The binder, a nanobody, covers a surface formed by two strands, the acidic loop joining them, and a neighbouring helical patch. That surface belongs to a TusA family sulfurtransferase from an unclassified Psychrobacter, and the sequence shown may be a single domain.

Target: MSLSAHTAPTDAQPWLAKLPTEITETLTAPIETFIDGRNLACPMPLLKTKVGLRTVNMGNMLYLLATDPNSQTDIQAFCRQSNLPLYQYTTPNDTTEGFVYHFFILKSQ

Starting nanobody: DVQLVESGGGLVQPGGSLRLSCAASESISRYKYMAWYRQGPGEQRELVAVIWRTGKTEYADSVKGRFTISRDNAKNMVYLLMSNLRPEDTAVYYCNRDNKEPWGQGTQVTVSS

Here is the predicted structure of the unmutated complex.
Amino acid sequence: MSLSAHTAPTDAQPWLAKLPTEITETLTAPIETFIDGRNLACPMPLLKTKVGLRTVNMGNMLYLLATDPNSQTDIQAFCRQSNLPLYQYTTPNDTTEGFVYHFFILKSQ
Amino acid sequence: DVQLVESGGGLVQPGGSLRLSCAASESISRYKYMAWYRQGPGEQRELVAVIWRTGKTEYADSVKGRFTISRDNAKNMVYLLMSNLRPEDTAVYYCNRDNKEPWGQGTQVTVSS
Repeated sequence: MSLSAHTAPTDAQPWLAKLPTEITETLTAPIETFIDGRNLACPMPLLKTKVGLRTVNMGNMLYLLATDPNSQTDIQAFCRQSNLPLYQYTTPNDTTEGFVYHFFILKSQ
Repeated sequence: DVQLVESGGGLVQPGGSLRLSCAASESISRYKYMAWYRQGPGEQRELVAVIWRTGKTEYADSVKGRFTISRDNAKNMVYLLMSNLRPEDTAVYYCNRDNKEPWGQGTQVTVSS
């Protein structure tokens, strides 16, 4: 497990464990905040992300989960407009028979 | 320690078809889901298709309508039927259960004209 995964919030760690090591090793900054936005319709995952980023230290990451496919468009557009690097990964959902979208947003500004 | 062994890859022309197989060393009926992932040259591993214990399936947008995941619980096998293959489908294909390590070695699919 990478340093970023190792130091992430406790509630994030089961979700990071679902990602291939090659993905977690590409995350070069600490994950400071974890937002479980599963089962929330857009725009709620984006709104929680905006609030959460206010308290993330420069150079650290916010980790967001979402299950609404429309959150992908929301998060991608926000990160593009805000000039924030965005890393994404998708896994099967264990409970709702859909996808879980994983977003890692680097607070570079 | 479950072992998942992928097979059935090969070289195929655009528009061609392949069927990949994944053999499990234990009963797959207890898993929440089985999935196929792929990793292309210089790319990260990505989810391609999933089949849940209920039999429901879901696919990445890039392969919908062209790929079909299926399973045979009696044989502990999962399959990926790939049709109308394109060069961008070139990748190492991995099967996985419940999104847990370890990953197998995968099977190479190469689509080239």

Numbering runs sequentially along each chain, without an antibody scheme. Every interface here is generated by a model, and every effect on binding is computed rather than measured.

At the outset, the binder's CDR1 meets target P92 and D94, while CDR2 follows the loop towards F99. CDR3 reaches target K18 and T21, and the framework touches both helix and strands. Each mutant is built on the current lead and compared with it, beginning with the starting design.

Binder A35, in CDR1, only grazes target P92, and A35F replaces its methyl group with a ring. With this mutation, the predicted association deteriorates sharply. No reliable bound arrangement emerges, perhaps because phenylalanine has too little room here.

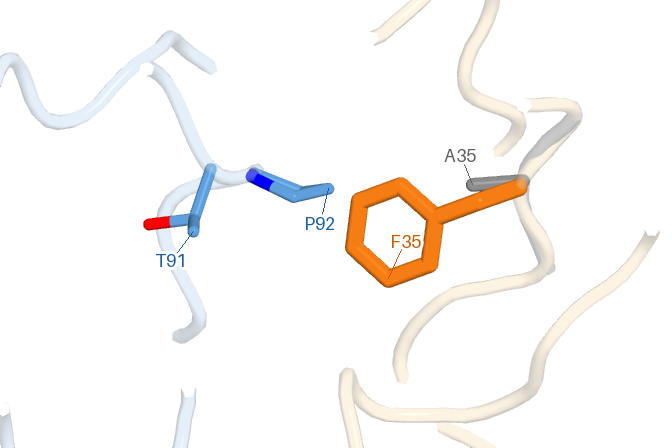
A35F is overlaid on the earlier pose near target T91 and P92, with the old side chain gray, the new one orange and target residues blue. Here and below, any dashes link polar atoms that lie close in one sampled model; the text goes by what most predictions agree on, which may be fewer bonds.

T54V removes a CDR2 hydroxyl from a residue that rests against target E97 and hydrogen-bonds to it. The binding prediction is essentially unchanged, so T54 stays. Valine touches target T96 instead, while binder K56 gains a salt bridge to E97 and W52 gains loop contacts, which may offset the loss.

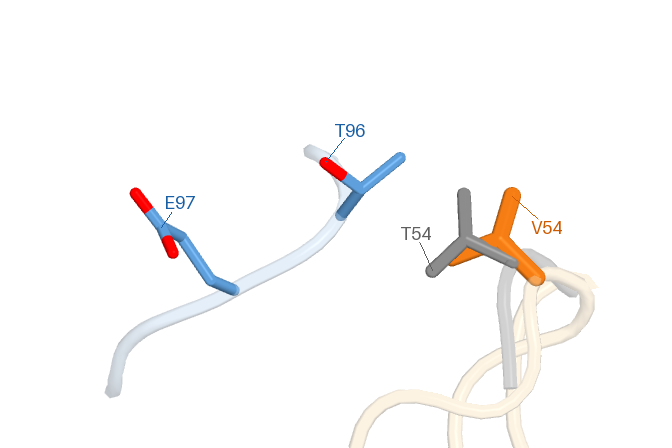
T54V is shown with target T96 and E97.

Next comes E58K, reversing the charge of a CDR2 residue lying against target F99. This is likely a better binder, and it becomes the current lead. Lysine keeps the F99 contact and adds target G98. It forms no salt bridge, but a positive charge plausibly suits the acidic loop better than a negative one.

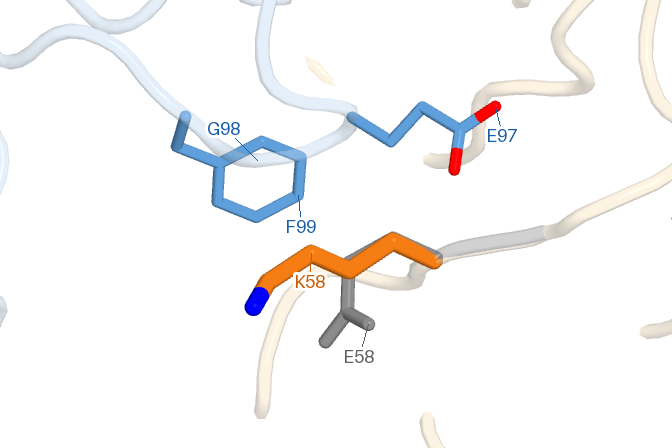
E58K is shown with target E97, G98 and F99.

Here Y59N is examined, in CDR2, where the tyrosine merely brushes target F99. Modelled binding is about the same, and the lead is retained. Asparagine makes equally faint contact, suggesting that the ring contributes little.

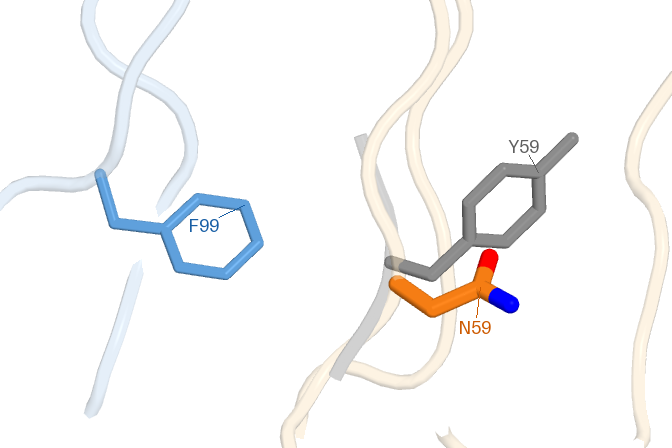
Y59N is shown beside target F99.

K32R+Y59V changes that same tyrosine together with CDR1's K32, which leans on target D94 and forms a salt bridge with it. If both are introduced, the target is expected to find an essentially unchanged partner, so neither is kept. Arginine scarcely reaches D94 and valine only skims F99. The close salt bridge therefore seems dispensable, at least while a positive charge remains nearby.

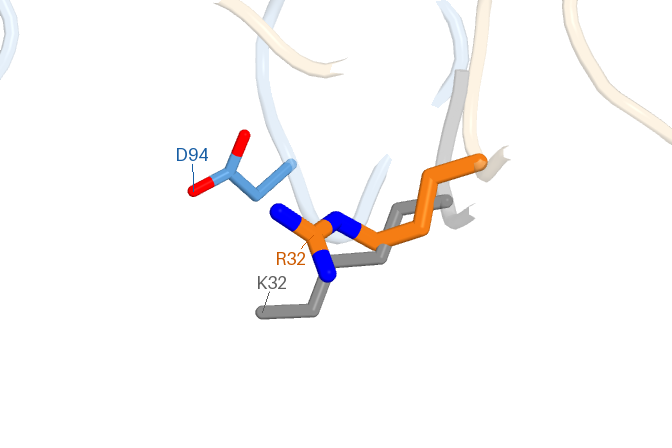
K32R is shown beside target D94.

Y33G+E101T alters two binder loops. Y33 in CDR1 covers target P92 and D94 and hydrogen-bonds to the latter, while E101 in CDR3 hydrogen-bonds to target T21. With this pair, association seems to become far poorer. The model cannot place the binder with confidence. Stripping away the side chain over P92 is a plausible cause, although the two effects cannot be separated.

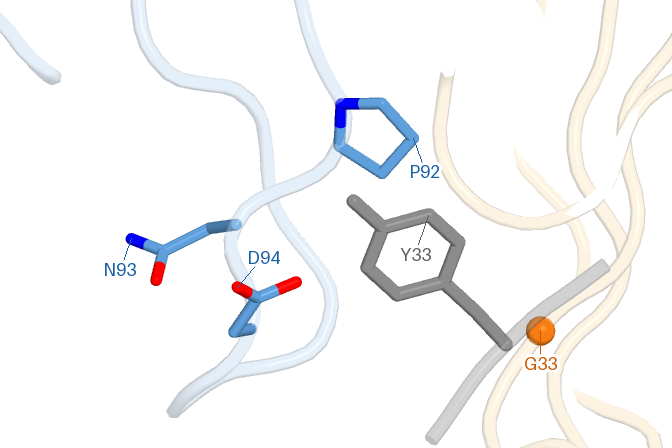
Y33G is shown with target P92, N93 and D94.

Y33M+T54S revisits the tyrosine over target P92 and D94 and trims the threonine bonded to target E97. Predicted binding improves, and both mutations enter the current lead. Methionine preserves contact with P92 and D94 without the hydrogen bond, serine keeps the bond to E97, and binder N99 gains one to the P92 backbone. A flexible nonpolar chain may fit the proline well, but neither mutation can be credited alone.

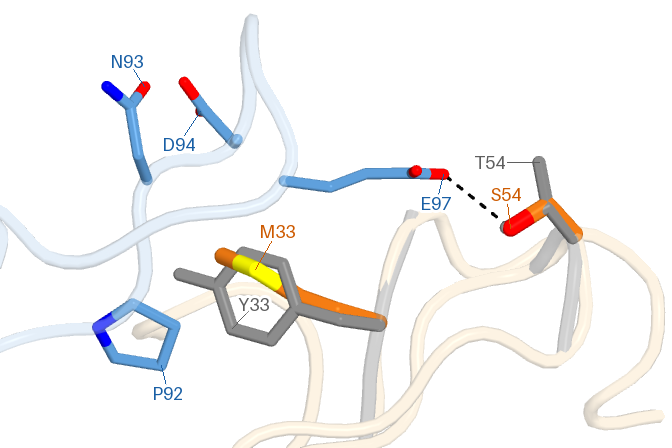
Y33M+T54S is shown with target P92, N93, D94 and E97.

In this lead, binder K32 only grazes target D94, and S54 bonds to target E97. K32I+S54D changes both and is likely a much poorer binder. No dependable complex is modelled. Removing a positive charge and adding a negative one beside an acidic loop may be unfavourable, especially with aspartate facing E97.

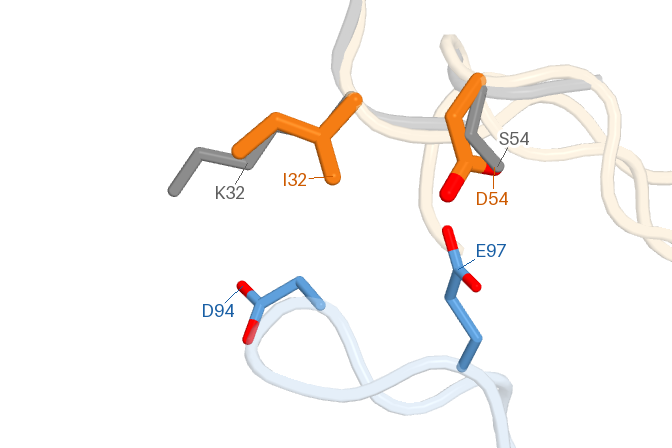
K32I+S54D is overlaid on the earlier pose near target D94 and E97.

Now A35V+E101L is examined, enlarging the alanine at the edge of target P92 and replacing the glutamate bonded to target T21. Computed binding is diminished. Valine does meet P92, but leucine finds no lasting partner, and binder M33, L47 and W52 lose contacts with target D94, T90 and N93, respectively. The extra bulk may nudge the binder out of position, though the change at 101 could also contribute.

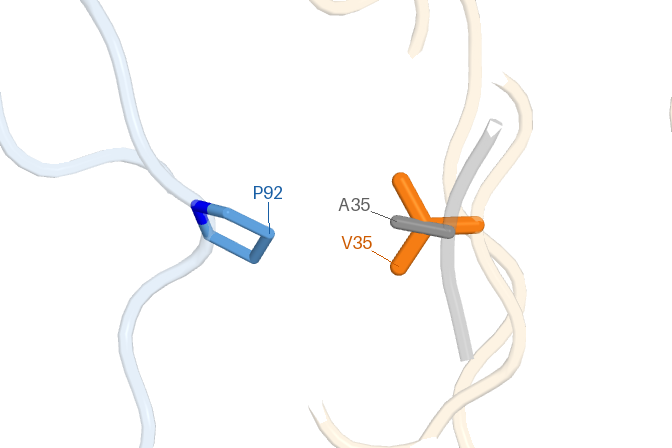
A35V is shown beside target P92.

V50G+K58F changes two CDR2 residues, the valine against target P92 and the lysine along target G98 and F99. With these built in, the target is predicted to find a far looser partner. The bound geometry is uncertain. Glycine may leave a hollow beside P92, while phenylalanine gives up the positive charge, and either could be responsible.

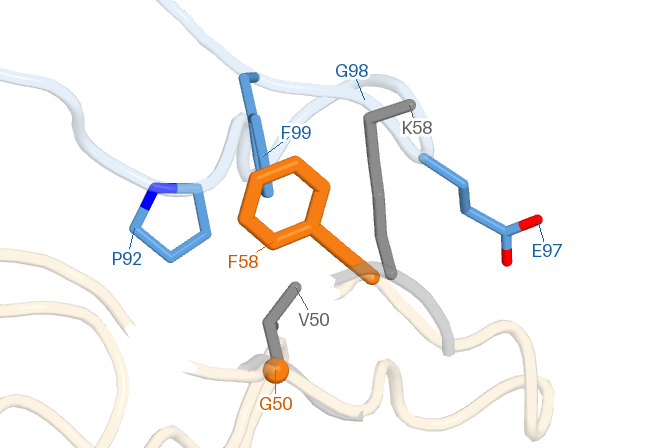
V50G+K58F is overlaid on the earlier pose near target P92, E97, G98 and F99.

Binder W52, in CDR2, lies against target E97 and G98 and hydrogen-bonds to the backbone of N93 and T96. With W52Y, the modelled association deteriorates greatly. Tyrosine still touches E97 and bonds to the backbone of N93 and now G98, while CDR3 contacts shift. These contacts do not explain so large a drop, but the broader tryptophan ring may fit the loop better.

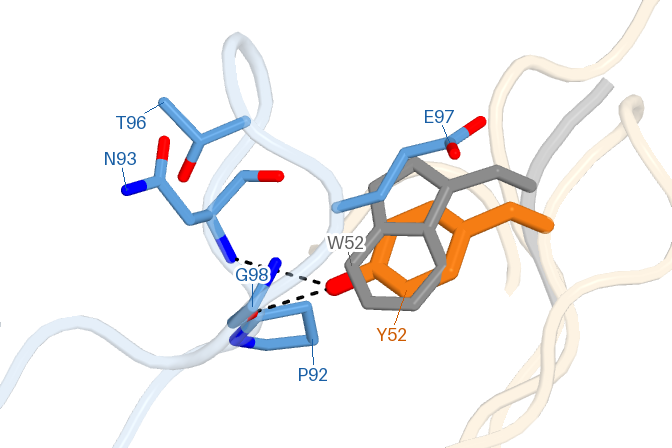
W52Y is shown with target P92, N93, T96, E97 and G98.

A35S+W52K replaces the same loop-bound tryptophan and adds a hydroxyl to the alanine bordering target P92. The predicted binding is severely weakened. The model settles on no trustworthy arrangement. Although serine's share is unknown, positive charge probably cannot substitute for a broad ring here, even near acidic residues.

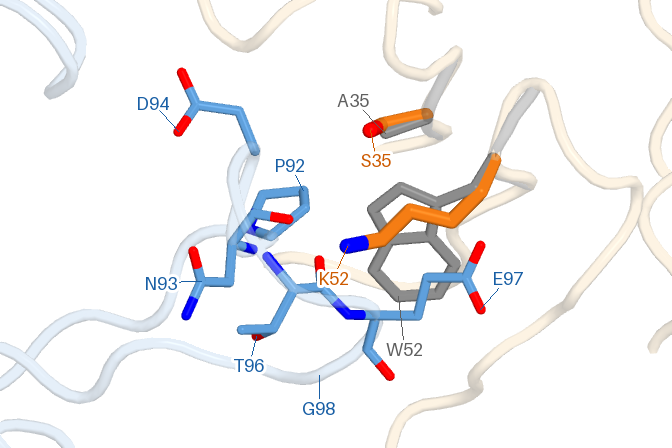
A35S+W52K is overlaid on the earlier pose near target P92, N93, D94 and T96 to G98.

E101D shortens the CDR3 side chain that hydrogen-bonds to target T21. This mutant is likely on par with the current lead, which stays. Aspartate makes no persistent contact with the target, so that bond appears to matter little in this lead.

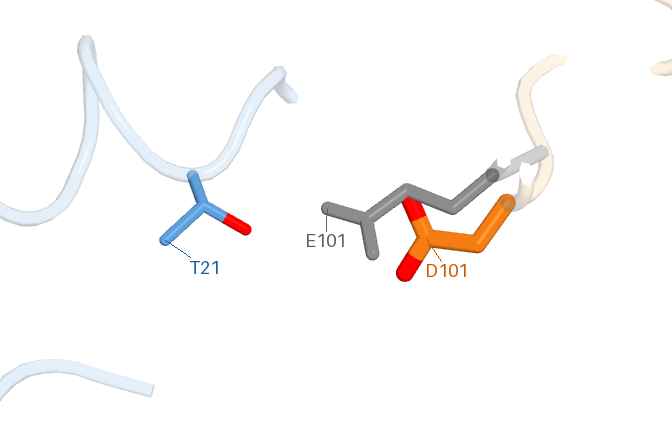
E101D is shown beside target T21.

Here Y59H+K100I is examined. Binder Y59 only brushes target F99, and K100 in CDR3 has no regular contact with the target. Binding is predicted to be enhanced, making this the current lead. Histidine remains marginal and isoleucine finds no partner, so direct contacts do not explain the gain. Nearby, binder N99 bonds to the target K18 backbone, and E101 gains contact with P20 and a bond to the T21 backbone. CDR3 may sit better against the helical patch, but which mutation helps is unresolved.

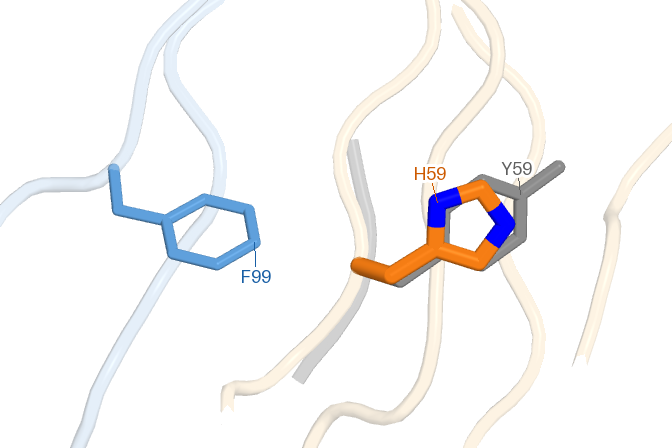
Y59H is shown beside target F99.

K32L+M33Y replaces the binder lysine, now salt-bridged to target D94, and restores tyrosine where methionine covers P92 and D94. With both installed, the target is expected to find a much looser partner. Leucine makes no sustained contact and tyrosine touches only P92. Both positions thus let go of D94, which may account for the decline.

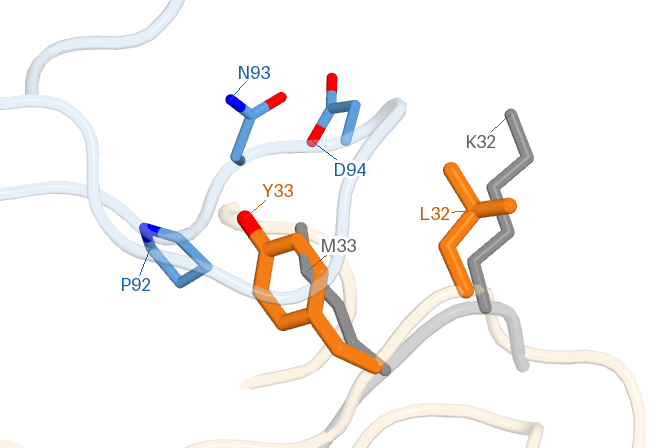
K32L+M33Y is shown with target P92, N93 and D94.

In the current lead, binder W52 bonds to the target N93 backbone and spans E97, G98 and F99. With W52F, predicted association deteriorates. Phenylalanine touches N93, D94, E97 and G98 but cannot donate the hydrogen bond, and binder K32 loses its salt bridge to D94. Since tyrosine keeps backbone bonds and also fares poorly, tryptophan's advantage probably involves its size and shape.

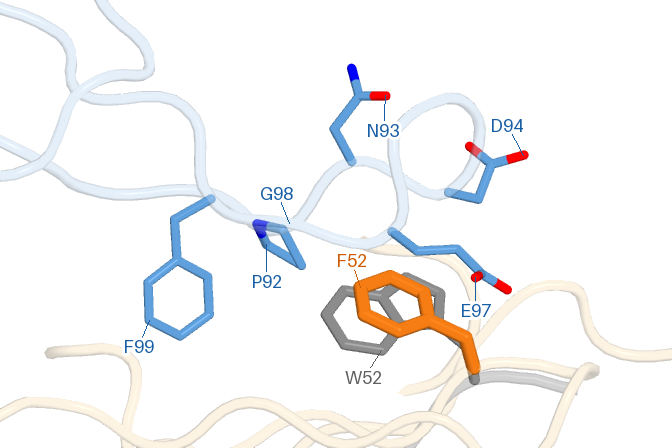
W52F is shown with target P92, N93, D94, E97, G98 and F99.

The best design overall carries Y33M+T54S+E58K+Y59H+K100I. It is predicted to bind far better than the starting nanobody, and its interface is modelled with confidence.

Final nanobody: DVQLVESGGGLVQPGGSLRLSCAASESISRYKMMAWYRQGPGEQRELVAVIWRSGKTKHADSVKGRFTISRDNAKNMVYLLMSNLRPEDTAVYYCNRDNIEPWGQGTQVTVSS

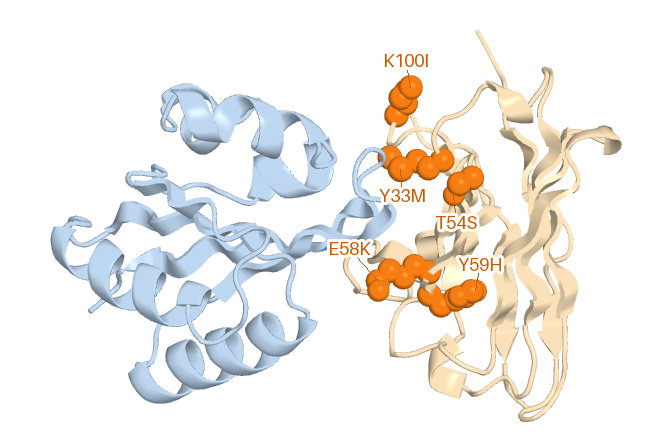
The whole final complex shows the target in pale blue, the binder in pale orange and the side chains that differ from the start as orange spheres.

The predictions favor a binder that fits closely around target P92 and the loop running to F99. Tryptophan at binder position 52 is the clearest preference, since even other aromatic residues do worse. Around P92, the favored design has nonpolar M33, V50 and L47, with a small alanine at 35. Towards the acidic loop, it presents lysines at 32, 56 and 58 and a small hydroxyl-bearing residue at 54. Of these, only K58 is shown to help by itself, and valine is tolerated at 54.

At the other end, binder N99 and E101 bond to target K18 and T21, although aspartate at 101 is tolerated in an earlier lead. Framework Q44 and R45 meet target Q88 and E22, but their importance is untested. Binder position 59 accepts varied side chains, and H59 and I100 are supported only as a pair.

The predictions argue against replacing W52 or placing a bulky ring at 35. With less certainty, because the evidence comes from paired mutations, they also discourage glycine at 33 or 50, an uncharged hydrophobic residue at 32, and an acidic residue at 54 facing target E97.